# Reading a minibinder's interface with methionine–tRNA ligase

Let us begin with an arginine on a loop of our target, methionine–tRNA ligase. It faced acidic residues on the first helix of a 64-residue minibinder, offering them both its backbone and its charged side chain. Every structure and binding verdict here came from computation, not experiment.

The target sequence: MNRPTIRFDDFDKLELIIAEVLTAERVPGTDKLMQLRISTGADERTIVAGIAHKYTPEEMVGKKIVYLANLAPRKIRGIMSYGMLLAAVVDGDPVLLIPDKDVPAGAPVS

The starting binder: DRYVKLRGDSDKAEKVFDFLVDEIDFGYIFELDDDSEVTVYAKTRALAQEVAARVREKYGEVLQ

Folding the sequences together gives this model.
Amino acid sequence: MNRPTIRFDDFDKLELIIAEVLTAERVPGTDKLMQLRISTGADERTIVAGIAHKYTPEEMVGKKIVYLANLAPRKIRGIMSYGMLLAAVVDGDPVLLIPDKDVPAGAPVS
Amino acid sequence: DRYVKLRGDSDKAEKVFDFLVDEIDFGYIFELDDDSEVTVYAKTRALAQEVAARVREKYGEVLQ
Repeated sequence: MNRPTIRFDDFDKLELIIAEVLTAERVPGTDKLMQLRISTGADERTIVAGIAHKYTPEEMVGKKIVYLANLAPRKIRGIMSYGMLLAAVVDGDPVLLIPDKDVPAGAPVS
Repeated sequence: DRYVKLRGDSDKAEKVFDFLVDEIDFGYIFELDDDSEVTVYAKTRALAQEVAARVREKYGEVLQ
């Protein structure tokens, strides 16, 4: 990947934290969308992510994820989504990024 | 530069956006601006252009 070099202040614009999945459900009428309610440690938010073809709602509950909190909100299939989770992309499919040791929701990611 | 913009009326733009978020592989980012413009971000410009071609096939021609 050969994107231009950035300065630290560009990276510092991103609010990256650990979030915990509180509930999860598939978005009706879609194959890949999952609606997640997450804890940021300070509040709860809804995100919509294209992971339902690789992950079940059941395995998502309690999972700690890497969360970009300050992405502009967007409406997806009528659901307001606040921020996004981060995943590795392998052959077009997500593999979620998770902390390798237990951390609290809200822990900063740097 | 790793993106393509697709423009149409608000009904078409929203339908295109909903199609993209459900159908396209993970690793793409889609934005819907002013209810009339969808931006597709991809790992490369070529991949973004490929997605744009799929949109034209399904929804007819859109302006960039």

That arginine was the target's Arg77. Beside it, the binder's first helix lay against Ile76 and reached the target loop from Thr30 to Lys32. The following binder loop set Phe26 into a largely nonpolar pocket, and the second strand ran past the target's Arg74. Each trial was made from, and compared with, the best design so far, which we will call the reference.

## Trial 1: R2K and I29L

The binder's Arg2 lay against the target's Arg3 despite their like charges, and Ile29 touched the target's Met84. Together, R2K and I29L were predicted to be damaging. The variant could not be placed reliably, leaving the cost of these conservative substitutions unexplained.

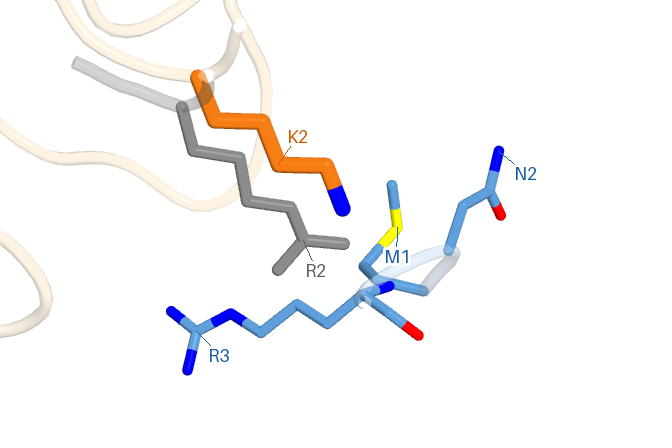
R2K near Met1, Asn2 and Arg3, with the old side chain gray, the new one orange and target residues blue. These views use one predicted model apiece and draw its polar contacts as dashes; some don't hold up in repeat predictions, and the text doesn't count them.

## Trial 2: E23Y and G27I

E23Y replaced a helix glutamate that sat near the target's Asp31 and hydrogen-bonded through its backbone to Lys32. G27I replaced a loop glycine that grazed Val89. This pair was also predicted to be damaging, and no dependable binding mode emerged. Perhaps the loop needed glycine's flexibility, though neither substitution was tested alone.

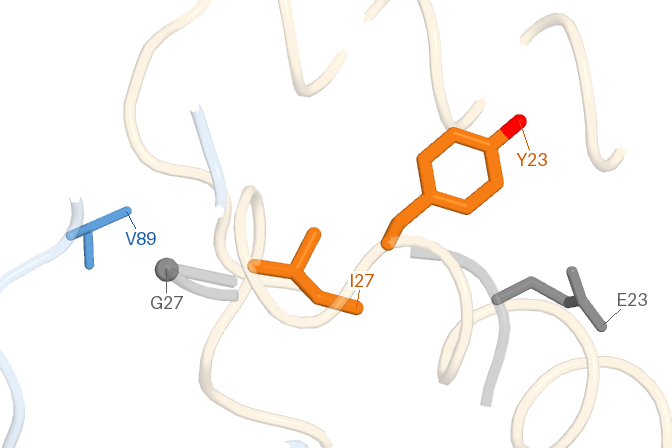
E23Y and G27I laid onto the earlier design's pose, near the target's Val89.

## Trial 3: V21W and F26T

V21W enlarged a helix residue resting on the target's Ile76. F26T shrank the residue in the pocket formed by the target's Gly50, Ala87, Val89, Asp93 and Pro94. The prediction was a damaging change. The binder's position became uncertain, possibly through crowding at Ile76, an underfilled pocket, or both.

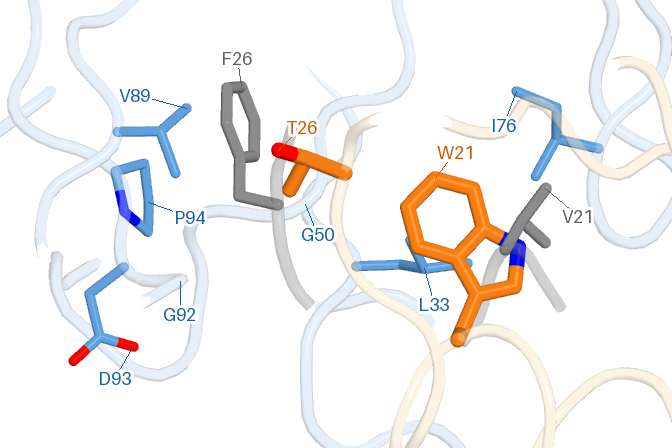
V21W and F26T with target residues including Leu33, Ile76, Val89 and Pro94.

## Trial 4: I29Y and Q49E

I29Y changed the strand residue touching the target's Met84, while Q49E changed a second-helix residue with no lasting target contact. The pair was predicted to be strongly advantageous and became the reference.

Tyr29 kept Met84, spread onto Leu71 and Arg74, and hydrogen-bonded to Arg74. Tyrosine suits such a patch, with a ring for nonpolar surfaces and a hydroxyl for polar partners. Glu49 still had no steady partner, making Tyr29 the likelier, though unproven, cause.

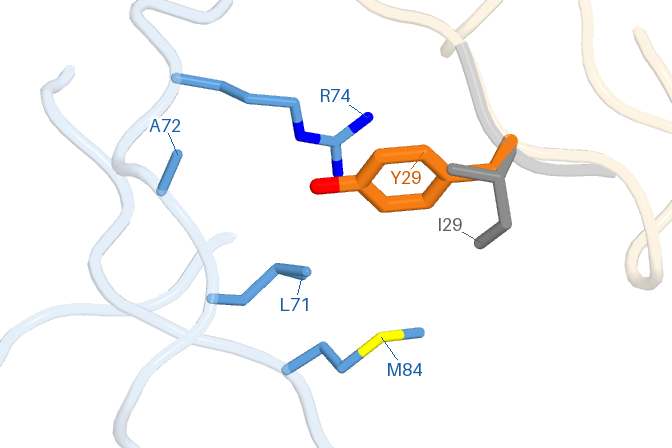
I29Y beside the target's Leu71, Ala72, Arg74 and Met84.

## Trial 5: D18L and D22K

Now consider the helix aspartates replaced by D18L and D22K. Asp18 leaned on the target's Arg77 and hydrogen-bonded to its backbone. Asp22 nestled against Thr30, Asp31 and Leu33, bonding to the backbone of Asp31 and Lys32. Replacing both was predicted to be severely damaging. No reliable complex formed in the model, plausibly because neither new side chain can accept hydrogen bonds from backbone amides.

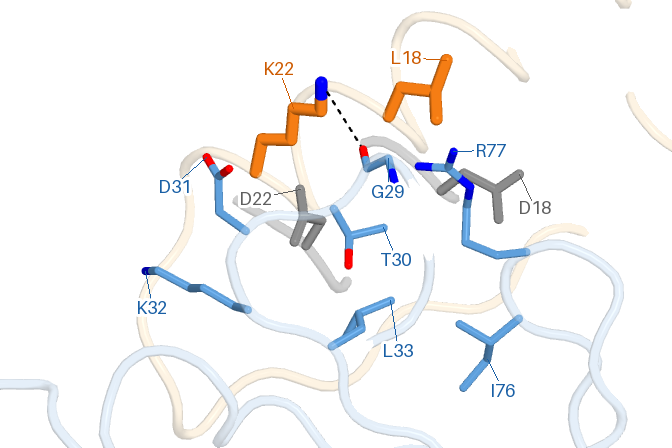
D18L and D22K with the target's Gly29 to Leu33, Ile76 and Arg77.

## Trial 6: F26W and F30E

F26W enlarged the ring in the pocket, and F30E put a charge on a strand residue whose backbone bonded to the target's Arg74. The computed effect was severely damaging, with no trustworthy placement. Tryptophan may have been too bulky, or glutamate may have unsettled the strand.

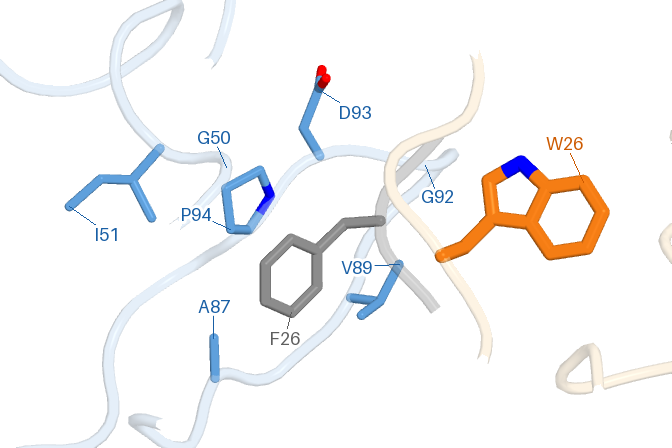
F26W among target residues including Gly50, Ala87, Val89 and Pro94.

## Trial 7: Y3K and V38I

Y3K and V38I altered residues in the binder's first and third strands, neither in steady contact with the target. They were predicted to be advantageous, and both were carried forward.

The new side chains also stayed off the interface. Elsewhere, the binder's Val21 gained contact with Leu33, and its Glu23 no longer sat close to the like-charged Asp31. A small shift in the helix's seating may explain the gain.

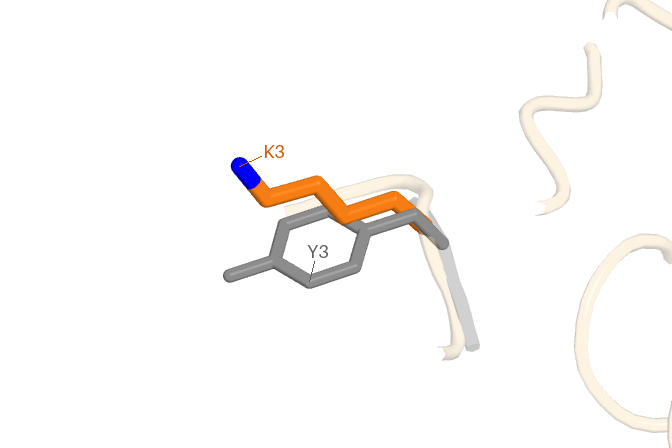
Y3K, with no target residue close enough to draw.

## Trial 8: S36G

S36G removed a third-strand side chain that had no regular target partner. It was predicted to be tolerated, with essentially no change, so the reference stood. Gly36 likewise stayed clear, which probably explains the indifference.

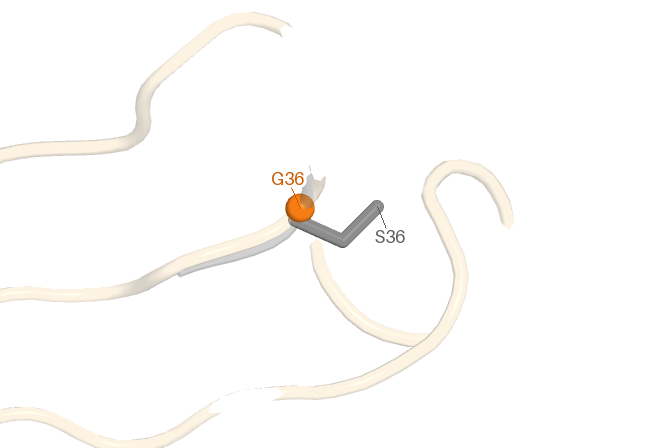
S36G, with no target residue within drawing range.

## Trial 9: F19D and Y29A

F19D replaced a helix residue that only brushed the target's Arg77, and Y29A removed the ring lying on Leu71, Arg74 and Met84. The combination was predicted to be severely damaging. Asp19 gained a salt bridge to Arg77, but Ala29 held nothing steadily, and the binder's Phe17 lost Ile76. The new charge pair apparently could not repay the lost packing.

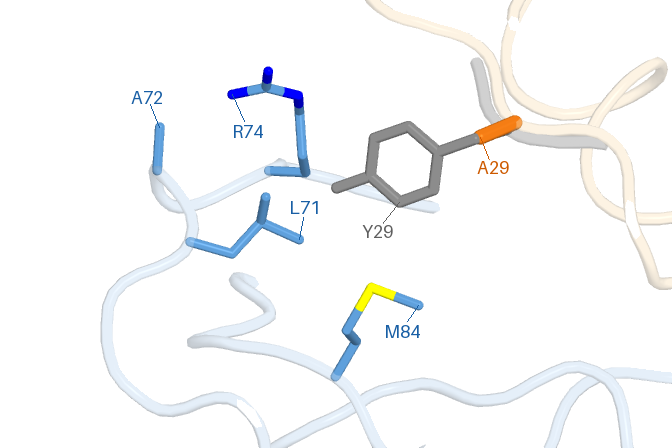
Y29A beside the target's Leu71, Ala72, Arg74 and Met84.

## Trial 10: S10E and F17Y

S10E changed a loop residue outside the interface, while F17Y added a hydroxyl to the helix ring resting on the target's Ile76. The prediction came out as damaging. Glu10 found no partner, and Tyr17 only skimmed Arg74, Lys75 and Ile76, suggesting that the hydroxyl kept the ring from seating closely.

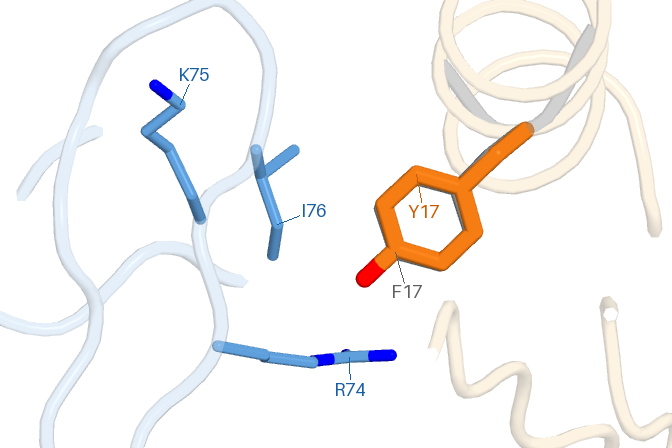
F17Y near the target's Arg74, Lys75 and Ile76.

## Trial 11: R2K and F26L

R2K again changed the residue beside the target's Arg3. With it came F26L, at the pocket residue, whose backbone also bonded to that of the target's Gly92. These were predicted to be severely damaging.

Leu26 kept Gly92, Val89 and Pro94 but lost Gly50, Ala87 and Asp93. Lys2 stayed by Arg3 and added a hydrogen bond to the target's Asn2 backbone. At the target's Asp31, Glu23 drew close again and Asp22 lost its packing. An underfilled pocket was a plausible cause, although R2K could not be cleared.

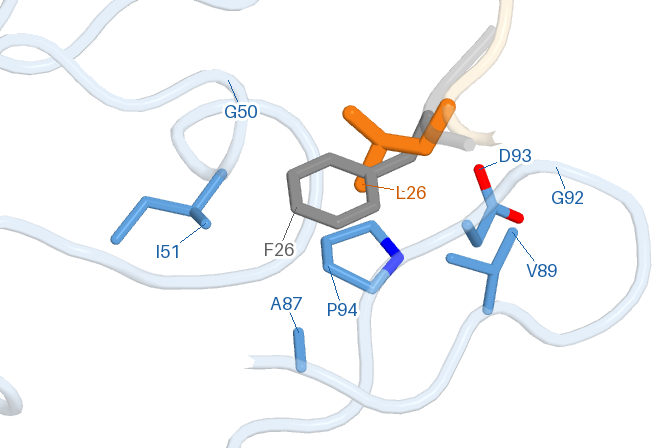
F26L among target residues including Gly50, Ala87, Val89 and Pro94.

## Trial 12: F26Y

F26Y, on its own, added a hydroxyl to the ring in that same pocket. It was predicted to be tolerated, and the reference kept phenylalanine. Tyr26 reproduced the pocket contacts and the Gly92 bond, so the shared ring seemed to be what mattered.

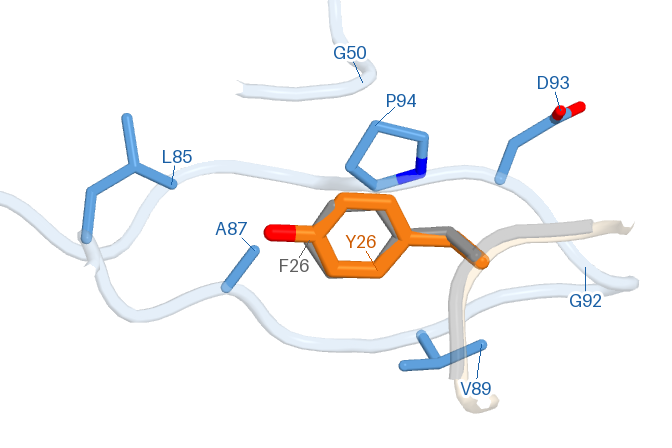
F26Y among target residues including Gly50, Leu85, Val89 and Pro94.

## Trial 13: V16E and D18E

V16E put a charge on a helix residue with no steady target contact, and D18E lengthened the aspartate bonded to the target's Arg77 backbone. Modelling found this severely damaging and gave no dependable arrangement. The longer acid may have overshot its partner, or Glu16 may have disturbed the binder's fold.

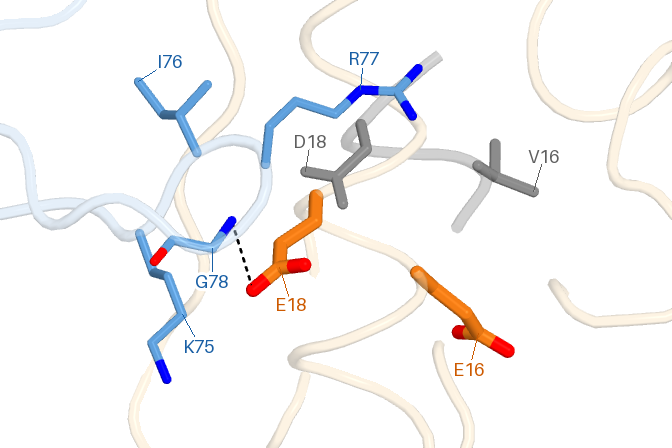
V16E and D18E with the target's Lys75, Ile76, Arg77 and Gly78.

## Trial 14: F26G and Y29W

F26G removed the pocket side chain altogether, while Y29W replaced the tyrosine bonded to the target's Arg74. The pair was predicted to be damaging. Gly26 retained only the Gly92 backbone bond, and Trp29 covered Leu71, Arg74 and Met84 without a hydrogen bond. Either loss could have mattered. Notice that the penalty was milder than for R2K with F26L, which the contacts did not explain.

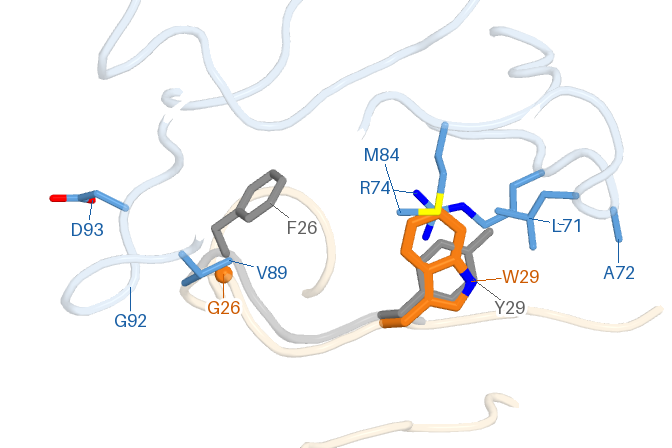
F26G and Y29W with target residues including Leu71, Arg74, Met84 and Gly92.

## Trial 15: F17G and D22N

F17G stripped away the ring on the target's Ile76, and D22N neutralized the aspartate holding the backbone of Asp31 and Lys32. A severely damaging effect was predicted, with no settled position for the binder. Glycine sacrifices packing and helix stability, and asparagine accepts hydrogen bonds less strongly than aspartate, so both may have contributed.

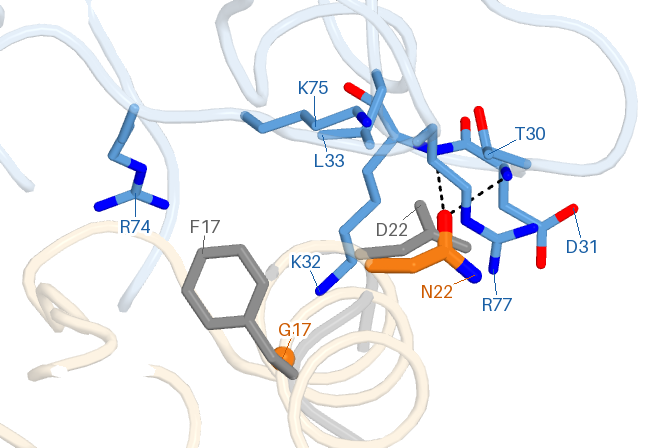
F17G and D22N with the target's Thr30 to Leu33, Arg74, Lys75 and Arg77.

## Trial 16: A13M

A13M lengthened a first-helix residue that made no lasting contact with the target. This substitution was predicted to be advantageous and joined the reference. Met13 made no steady contact either, so the interface offered no direct explanation. Better packing within the binder was one possibility.

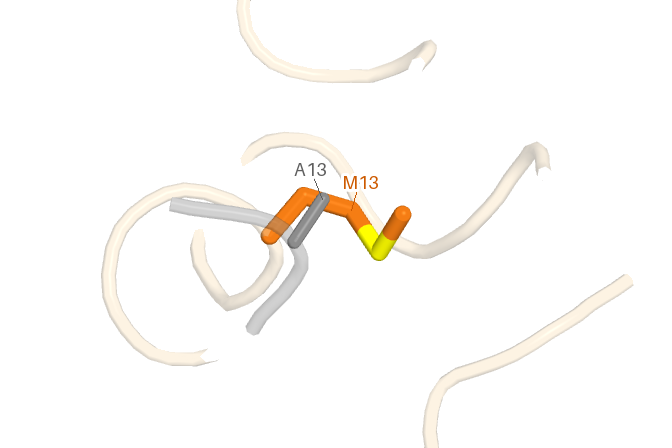
A13M, with no target residue near enough to show.

## Trial 17: E14L and F30L

In this reference, the binder's Glu14 formed a salt bridge from the helix to Lys75, and Phe30 bonded through its backbone to Arg74. E14L and F30L were predicted to be tolerated, and were not kept. The salt bridge vanished, Leu30 preserved the backbone bond, and the binder's Ile24 gained a backbone hydrogen bond to Lys32. The bridge was apparently dispensable, or its loss was offset.

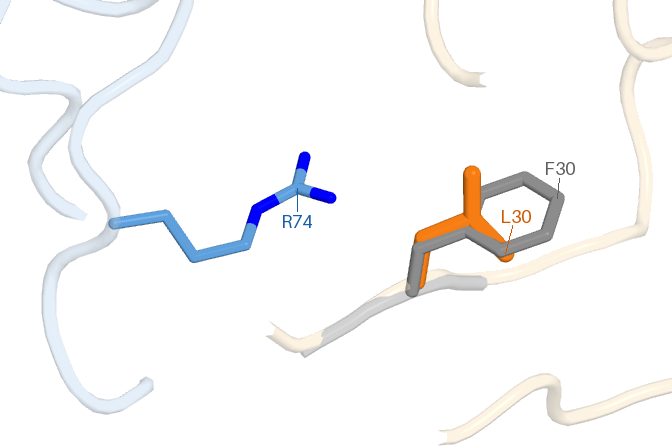
F30L beside the target's Arg74.

## Trial 18: D22Q and Y29D

D22Q replaced the aspartate gripping the target's Asp31 and Lys32 backbone. Y29D replaced the tyrosine, which by now rested on Leu71 and Arg74. The result was predicted to be severely damaging.

Gln22 still touched Thr30 and Leu33 but traded the backbone bonds for a hydrogen bond to Arg77, while Asp29 scarcely reached Arg74 and Met84. The binder's Phe17 also lost Ile76, and Glu23 lost Lys32. An opposite charge near Arg74 seemed a poor substitute for a ring, though the blame could not be divided.

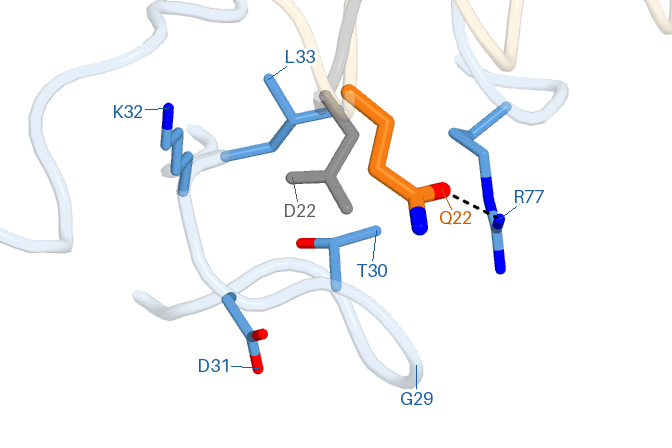
D22Q with the target's Gly29 to Leu33 and Arg77.

## Trial 19: R2D and F19R

R2D reversed the charge beside the target's Arg3, and F19R changed a helix residue that now had no steady partner. The prediction was a tolerated, neutral change, leaving the reference in place. Asp2 formed a salt bridge with Arg3, the binder's Ala42 backbone also bonded to Arg3, and Arg19 grazed Arg77. Exposed salt bridges often earn little, or Arg19's like charge may have cancelled a gain.

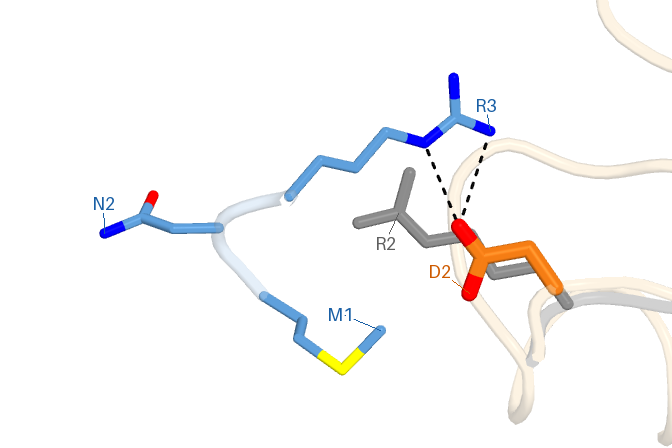
R2D near the target's Met1, Asn2 and Arg3.

## The design with Y3K, A13M, I29Y, V38I and Q49E

The best design was the reference established in trial 16. It was predicted to be far better than the start, with a confidently modelled interface.

Its sequence: DRKVKLRGDSDKMEKVFDFLVDEIDFGYYFELDDDSEITVYAKTRALAEEVAARVREKYGEVLQ

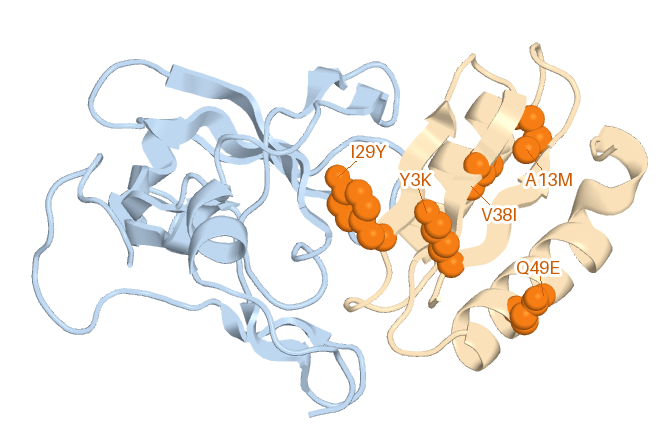
The whole final complex, with the target pale blue, the binder pale orange and side chains that differ from the start as orange spheres.

So what did this target want? The predictions favored phenylalanine or tyrosine at binder position 26, filling the pocket around Val89 while the backbone bonded to Gly92. At position 29 they favored tyrosine, which both covered Leu71 and Arg74 and hydrogen-bonded to the arginine. Along the helix they favored nonpolar Phe17 and Val21 against Ile76, and short acids, Asp18 and Asp22, to meet the target's backbone at Arg77 and at Asp31 and Lys32.

Binder positions 2, 14, 19, 30 and 36 accepted some changes, and substitutions outside the interface brought predicted gains too. Because most substitutions came in pairs, individual preferences remained inferences. With that caution, the predictions argued against shrinking or enlarging the rings at 26 and 29, replacing Phe17, lengthening or neutralizing the helix aspartates, and giving up close packing for a new salt bridge.